# Mutations in a nanobody designed against a DUF4214 protein

The target is a bacterial DUF4214 domain-containing protein, possibly a single domain of it.

Target sequence: MKSALDEQIREFSPVDGSFLPLEGYFEEAFSSADPSEYYDAIFNLFERFPDDDGAGVFWSALHGMEAVGGYEEKLLAYFQRYPSEMTRTMLRRIRNSGVKQIGTTTIEGLL

Starting nanobody, numbered sequentially like the target: DVQLQASGGGSVQAGGSLRLSCVASQNLPSLSYLGWYRQVPGSQRERVALIVFSYINYAGSVEGRFTISRDNAKNSIYLQMNNLKPEDSAVYYCRAESRDEYWGQGTQVTVSS

Backbone model:
């Protein structure tokens, strides 16, 4: 059974172009016992807004996932299915940190 | 544009304590990533501690000895460093990030035995 927070992230749609309500959802997700339970909802959000960074709000989720870790295999899967600005940015940041592969996939070849 | 000013470094004997401070020029709550890094000559900068929302994480080498915190009212980030060891000697940099990243200019910590 998905949590209400998971559904709030998955179902989010901006009103008057505002992504600000997501900050509260992300704060709740990254304060939870296991933030990684929300990674699919966050990547789904990035897919729904593939050319957007949420007026910067999506960066809070990016930083949360980078801080917690354990996102790289999911990032790769979502990027290969449907690239988005945020997933591409996350791959570039992994590459810039000196990491060349996720699993058996070379990051440079994707970018 | 955000400017970060790091301070609080100095020389201390092993076992001692120091508290580093980093003052942001404005609006600390709008920065989704806050962290402390350190660097010795000839090595890459390494992350020591971070805060994202209420999530806090430390490098294993400092866990239990260092504490990162923030005071939003003062636009400040802190690193309390206890039980310092010679291997903690480095230049310490604060970092803050939103869409853009911002770095302090560094403060030297030297721990002598």

No experiment stands behind these structures or binding outcomes; all are computed predictions.

Trial 1. The mutation S98G removes a serine in the binder's CDR3 loop that only grazes target W59 and H63. In terms of predicted binding, it is an improvement over the starting design. Glycine makes the same faint contacts, so the interface offers no direct explanation, though a freer backbone may help the loop settle. This variant becomes the reference, the best design so far and the basis for further mutation.

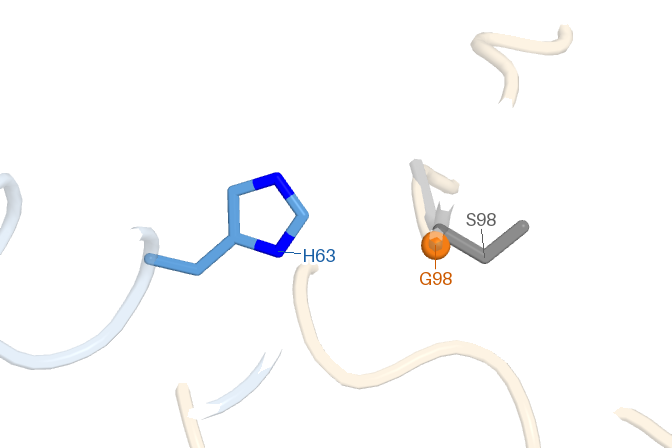
S98G beside target H63, with the old side chain in gray, the new one in orange and the target in blue. Throughout, dashed lines are the polar contacts of just the one model drawn; some don't hold up in repeat predictions, and the text doesn't count them.

Trial 2. Y55I replaces a CDR2 tyrosine that rests against target A67 and V68. The variant shows a gain in predicted affinity. Isoleucine keeps both contacts and adds target F30, while binder N57 gains a hydrogen bond to the backbone of target A67. A compact, branched side chain probably fits this nonpolar patch better than a long phenol does. Y55I joins the reference.

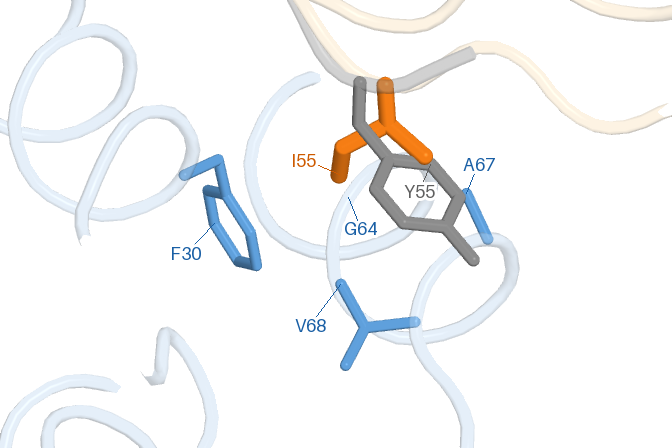
Y55I with target F30, G64, A67 and V68.

Trial 3. L28I alters a CDR1 leucine that has no lasting contact with the target. The takeaway is that predicted binding deteriorates. Isoleucine makes no steady contact either, so any cost is presumably indirect, perhaps through the shape of the loop. The leucine stays.

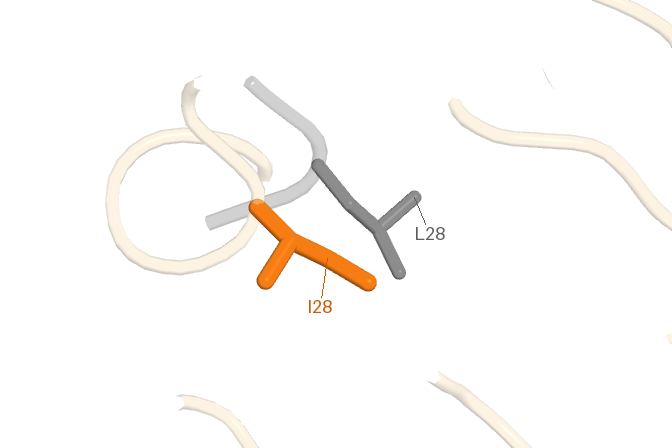
L28I, with no target residue near enough to draw.

Trial 4. L31F puts an aromatic ring in place of another CDR1 leucine that does not engage the target. The variant is expected to bind about as well as the reference. Phenylalanine also finds no steady partner, so its larger surface seems to go unused. The reference is unchanged.

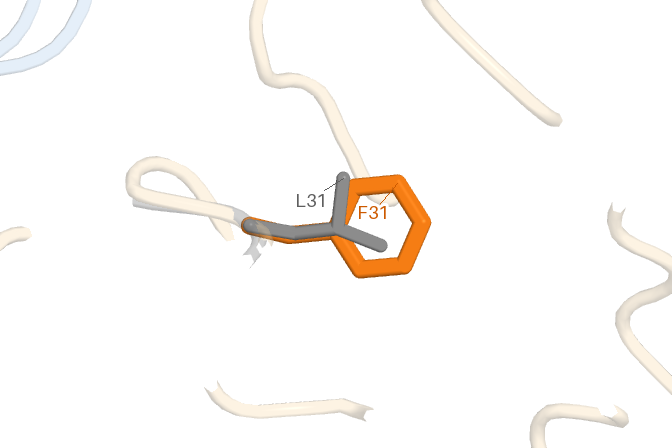
L31F, with no target residue within drawing range.

Trial 5. F53W enlarges a CDR2 phenylalanine that nestles among target F26, E27, F30 and S60. Against the target, the variant is predicted to be a large regression from the reference. Tryptophan keeps all four contacts and even adds a hydrogen bond to the backbone of target S60, so lost contacts cannot explain the result. The larger ring system may fit the site only with strain. F53 is retained.

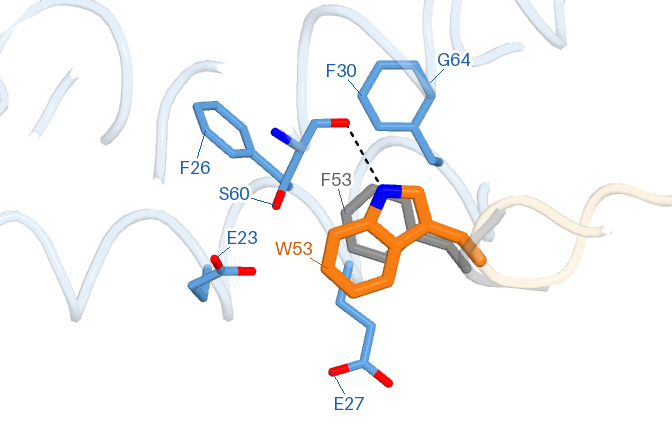
F53W among target E23, F26, E27, F30, S60 and G64.

Trial 6. I55L swaps the binder isoleucine touching target F30, A67 and V68 for its isomer. In predicted binding, this is a long step backward. Leucine reaches target F30 and V68 but loses A67. Since the two side chains are alike in size and hydrophobicity, shape is the likely cause: isoleucine branches one carbon nearer the backbone. I55 stays.

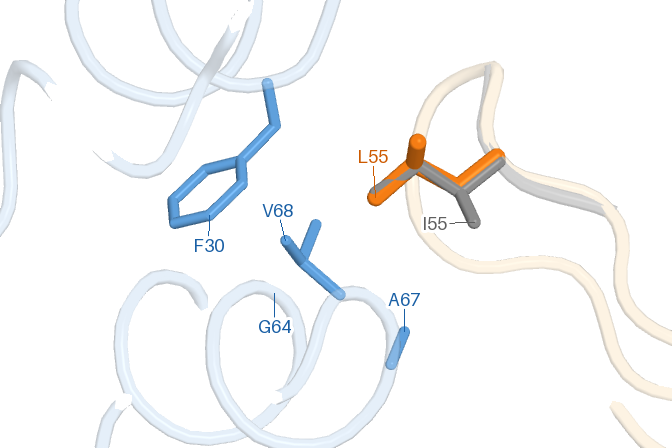
I55L with target F30, G64, A67 and V68.

Trial 7. L31F+N57K+E101G changes one residue in each binding loop. Of the three, only N57 has a steady target contact, its hydrogen bond to the backbone of A67. The result is a predicted affinity gain. K57 keeps that bond, F31 and G101 stay clear of the target, and binder R95 no longer lies close to the like-charged target R93. Relief of that repulsion may help, as may a more positive binder facing an acidic target. L31F alone made little difference, but the other two mutations cannot be separated. All three enter the reference.

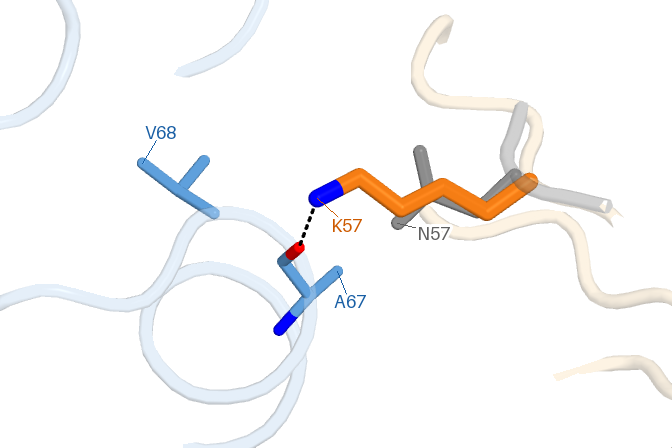
N57K with target A67 and V68.

Trial 8. G98W installs the largest side chain where the binder's glycine just brushes target W59 and H63. Here the prediction is that binding deteriorates. Tryptophan lies against target A55 and G56 and hydrogen-bonds to the G56 backbone. These additions evidently do not pay for the change, which fits the idea that the loop benefits from glycine's flexibility. G98 is kept.

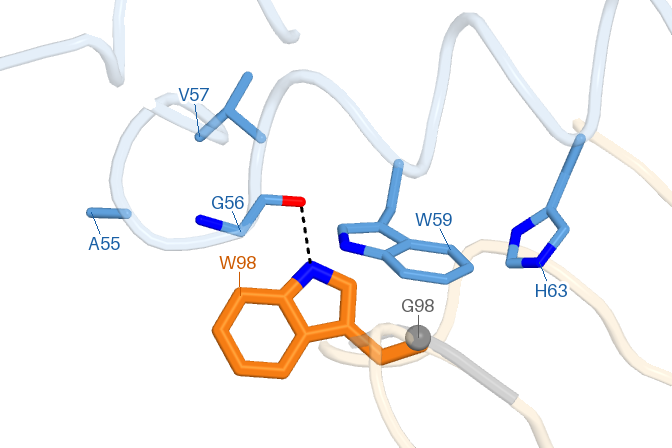
G98W with target A55, G56, V57, W59 and H63.

Trial 9. L28I+P29S+I55F alters two CDR1 residues that lack steady target contacts, along with the isoleucine that in the present reference meets target F30 and A67. The variant is expected to bind more weakly than the reference. I28 and S29 remain unengaged, and F55 touches target A67 and V68 but not F30. Binder L50 gains contact with target A67, while K57 loses its hydrogen bond there. Both the CDR2 rearrangement and L28I, unfavorable earlier, could contribute. None of the three is adopted.

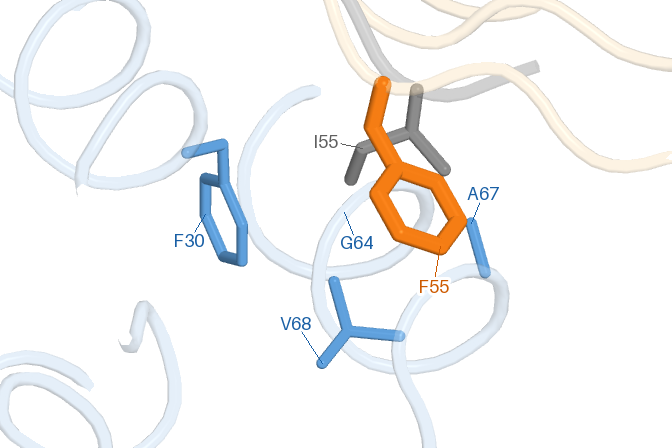
I55F, one of the three mutations, with target F30, G64, A67 and V68.

Trial 10. I55Y+K57N+G98S restores three starting residues. In the reference, I55 contacts target F30 and A67, K57 bonds to the A67 backbone, and G98 skims target W59 and H63. The modelled outcome is a large regression. Tyrosine trades target F30 for V68, N57 has no steady contact, and S98 touches as lightly as glycine; binder L50 picks up target A67. Weaker anchoring of CDR2 is a plausible cause, although the effects are mixed together. The reference stands.

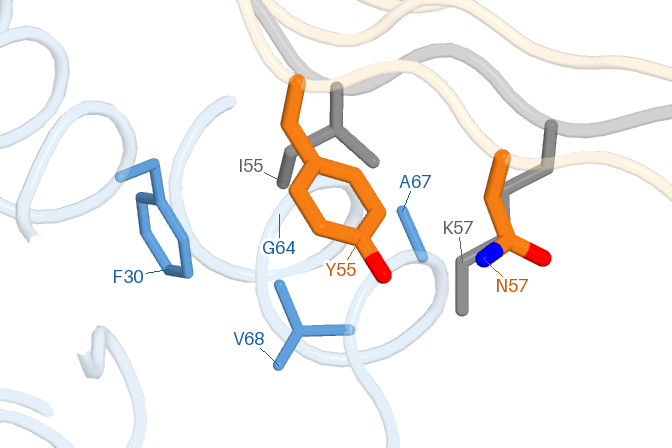
I55Y and K57N with target F30, G64, A67 and V68.

Trial 11. I55F, now on its own, replaces the binder isoleucine lying against target F30 and A67. For predicted binding, it is a step backward. As in trial 9, the ring meets target A67 and V68 and misses F30, and binder L50 gains contact with A67 while K57 loses its bond. This mutation is thus enough to produce that rearrangement, and a flat ring seems less suited to the patch than isoleucine. It is not kept.

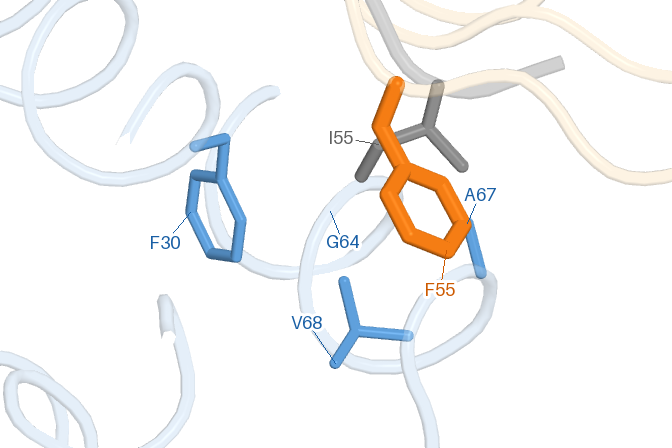
I55F with target F30, G64, A67 and V68.

Trial 12. F53L substitutes an aliphatic side chain for the binder ring that contacts target F26, E27, F30 and S60. The variant shows a large loss of predicted affinity. Leucine holds three of these partners but loses target E27, and binder S54 gains a hydrogen bond to the backbone of target F30. With tryptophan also unfavorable, the site appears to need the size and flat shape of phenylalanine as well as its hydrophobicity. F53 remains.

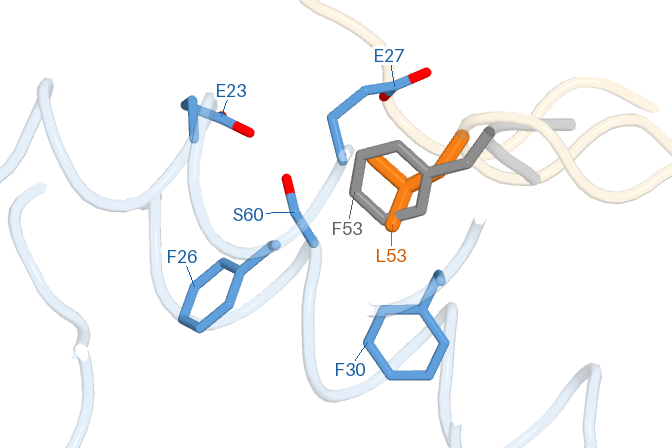
F53L among target E23, F26, E27, F30 and S60.

Trial 13. S32Y+K57V+G98V touches all three loops. Binder S32 sits against target S60 and hydrogen-bonds to H63, K57 bonds to the backbone of target A67, and G98 lightly meets target W59 and H63. Predicted binding deteriorates sharply. Y32 has no steady contact and V57 only grazes target A67, though V98 bonds through its backbone to target H63. Binder V52 loses target A67, and binder S54 loses its bond to target S31. New contacts from binder S30, F31 and F53 to target E27, E23 and G64, respectively, suggest a shifted fit that does not make up for the lost bonds. No single mutation can be blamed, and all are discarded.

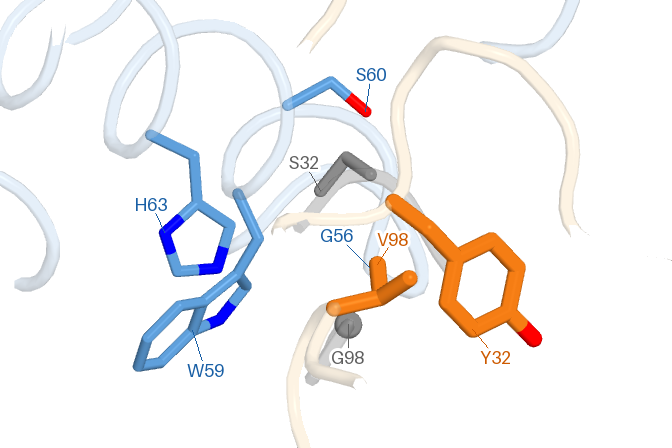
G98V and S32Y with target G56, W59, S60 and H63.

Trial 14. F53Y+G98T+R99I changes the binder ring set among target F26, E27, F30 and S60, the lightly touching glycine, and an arginine that forms a salt bridge with target D53 and lies along G56 and W59. The variant is expected to bind far more weakly than the reference. Y53 loses both target phenylalanines, T98 adds nothing, and I99 keeps target G56 and W59 but cannot form the salt bridge. Binder S32 loses its contacts and S54 its bond, while F31 comes against target E23 and S60. Aromatic packing and charge pairing vanish together, so either may be responsible. The reference is unchanged.

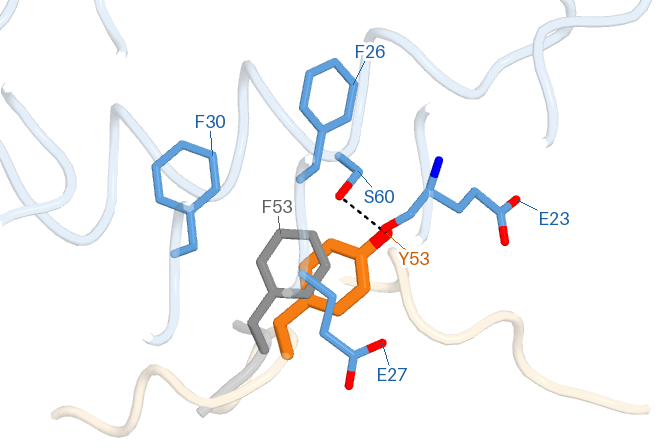
F53Y, one of the three mutations, with target E23, F26, E27, F30 and S60.

Trial 15. F53R puts a positive charge in place of the binder ring that meets target F26, E27, F30 and S60. The prediction is a severe regression from the reference. Arginine forms salt bridges with target E23 and E27 and a hydrogen bond to S60, but abandons F26 and F30. Exposed charge pairs must compete with water, and they probably cannot replace the burial of nonpolar surface here. The phenylalanine stays.

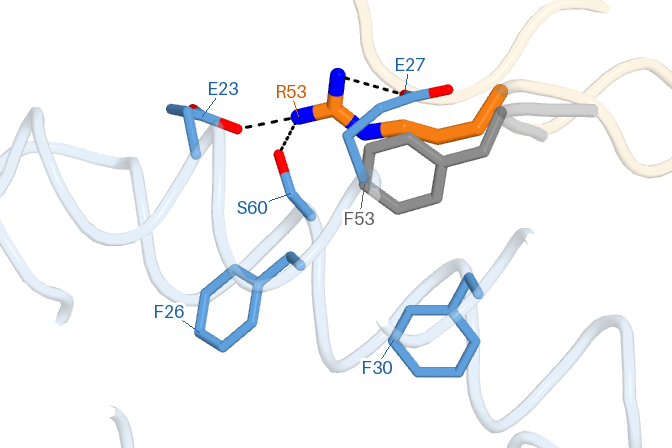
F53R among target E23, F26, E27, F30 and S60.

Trial 16. I55Y+G98S+D100E replaces the isoleucine contacting target F30 and A67, the glycine skimming target W59 and H63, and a CDR3 aspartate with no steady partner. In terms of predicted binding, the set is a step backward. Y55 again takes target V68 in place of F30, S98 touches only faintly and E100 is unengaged; binder L50 and V52 gain target A67 and G64, respectively. The loss is milder than in trial 10, which hints that keeping K57 helps, although D100E also distinguishes the two. Nothing is carried forward.

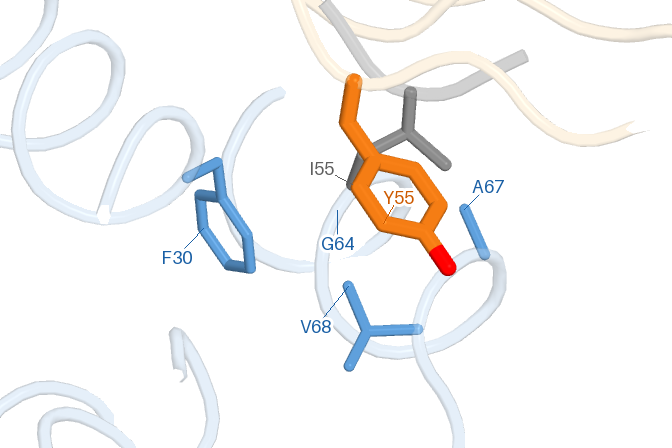
I55Y, one of the three mutations, with target F30, G64, A67 and V68.

Trial 17. Y33R+F53I+I55V replaces a CDR1 tyrosine leaning on target H63, the ring among target F26, E27, F30 and S60, and the isoleucine against target F30 and A67. Predicted affinity falls steeply. R33 still touches target H63 but brings a like charge near target R93, and binder E97 loses its salt bridge to R93 and its hold on H63. I53 loses target F26 and V55 loses target F30, although binder S54 gains a bond to the F30 backbone. Repulsion and thinner packing probably both contribute. The set is dropped.

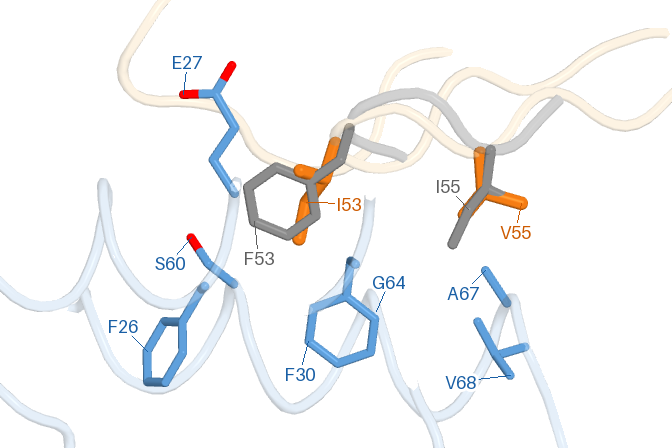
F53I and I55V with target F26, E27, F30, S60, G64, A67 and V68.

Trial 18. R99H replaces the CDR3 arginine that pairs with target D53 and rests on G56 and W59. The takeaway is weaker predicted binding. Histidine keeps target W59 but loses G56, and a hydrogen bond to target D53 takes the place of the salt bridge. Shorter and mostly uncharged, it is probably a poorer partner for the aspartate. R99 is retained.

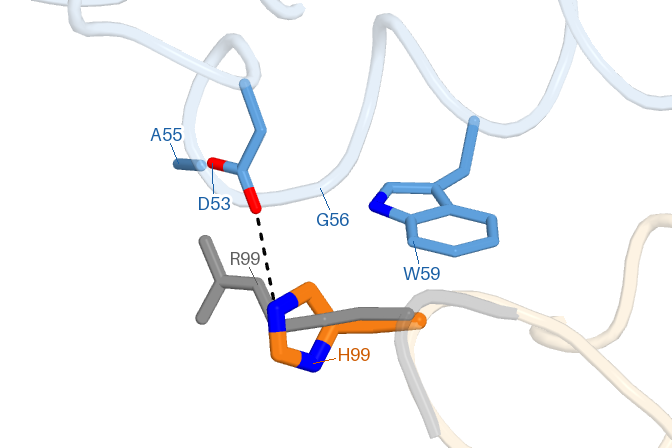
R99H with target D53, A55, G56 and W59.

Trial 19. Y33P puts proline in place of the binder tyrosine that leans on target H63. The variant is expected to bind much more weakly than the reference. Proline still touches target H63, but binder S32 loses target S60 and H63, and binder V52 also loses H63. Binder S30 instead bonds to target E27, and F31 meets target E23 and S60. Proline's constrained backbone, or the absence of the aromatic ring, likely reshapes CDR1. Y33 stays.

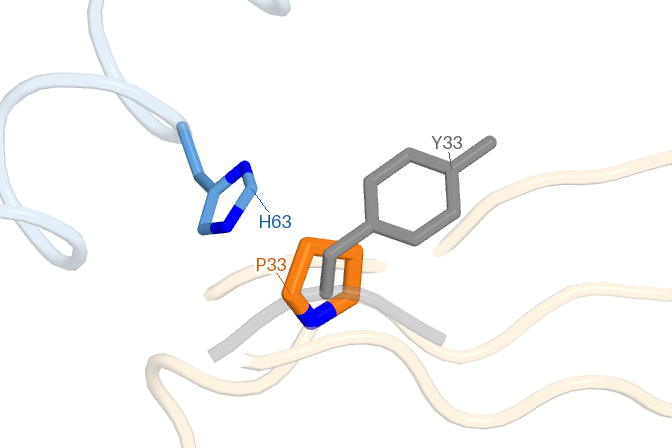
Y33P beside target H63.

The best design overall is the reference from trial 7, carrying L31F+Y55I+N57K+S98G+E101G. It is predicted to bind far better than the starting nanobody, and its interface is modelled with confidence.

Final sequence: DVQLQASGGGSVQAGGSLRLSCVASQNLPSFSYLGWYRQVPGSQRERVALIVFSIIKYAGSVEGRFTISRDNAKNSIYLQMNNLKPEDSAVYYCRAEGRDGYWGQGTQVTVSS

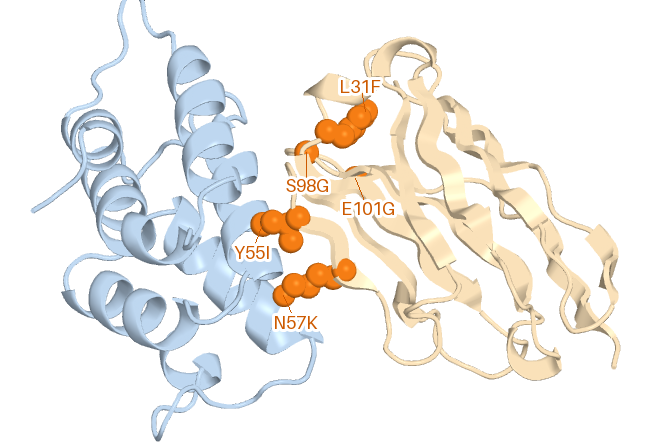
The final complex, with the target in pale blue, the binder in pale orange and the side chains that differ from the start as orange spheres.

For this target, the predictions favor closely fitted nonpolar side chains in CDR2. Binder position 53 needs phenylalanine against target F26, E27, F30 and S60; larger, aliphatic and charged replacements all fare much worse. Position 55 prefers isoleucine, which spans target F30 and A67, over leucine or an aromatic ring. Nearby, binder V52 contacts target H63 and A67, S54 bonds to target S31, and K57 bonds to the target A67 backbone.

Around this core, the models favor keeping binder S32, Y33 and E97 gathered on target H63, along with two salt bridges: binder E97 to target R93, and binder R99 to target D53. Glycine is the preferred residue at binder position 98. The predictions argue against proline at position 33 and isoleucine at 28 and, less certainly, against positive charge near target R93. They also warn against trading fit for an extra polar contact, since F53W, F53R and G98W each add one and each lowers predicted affinity.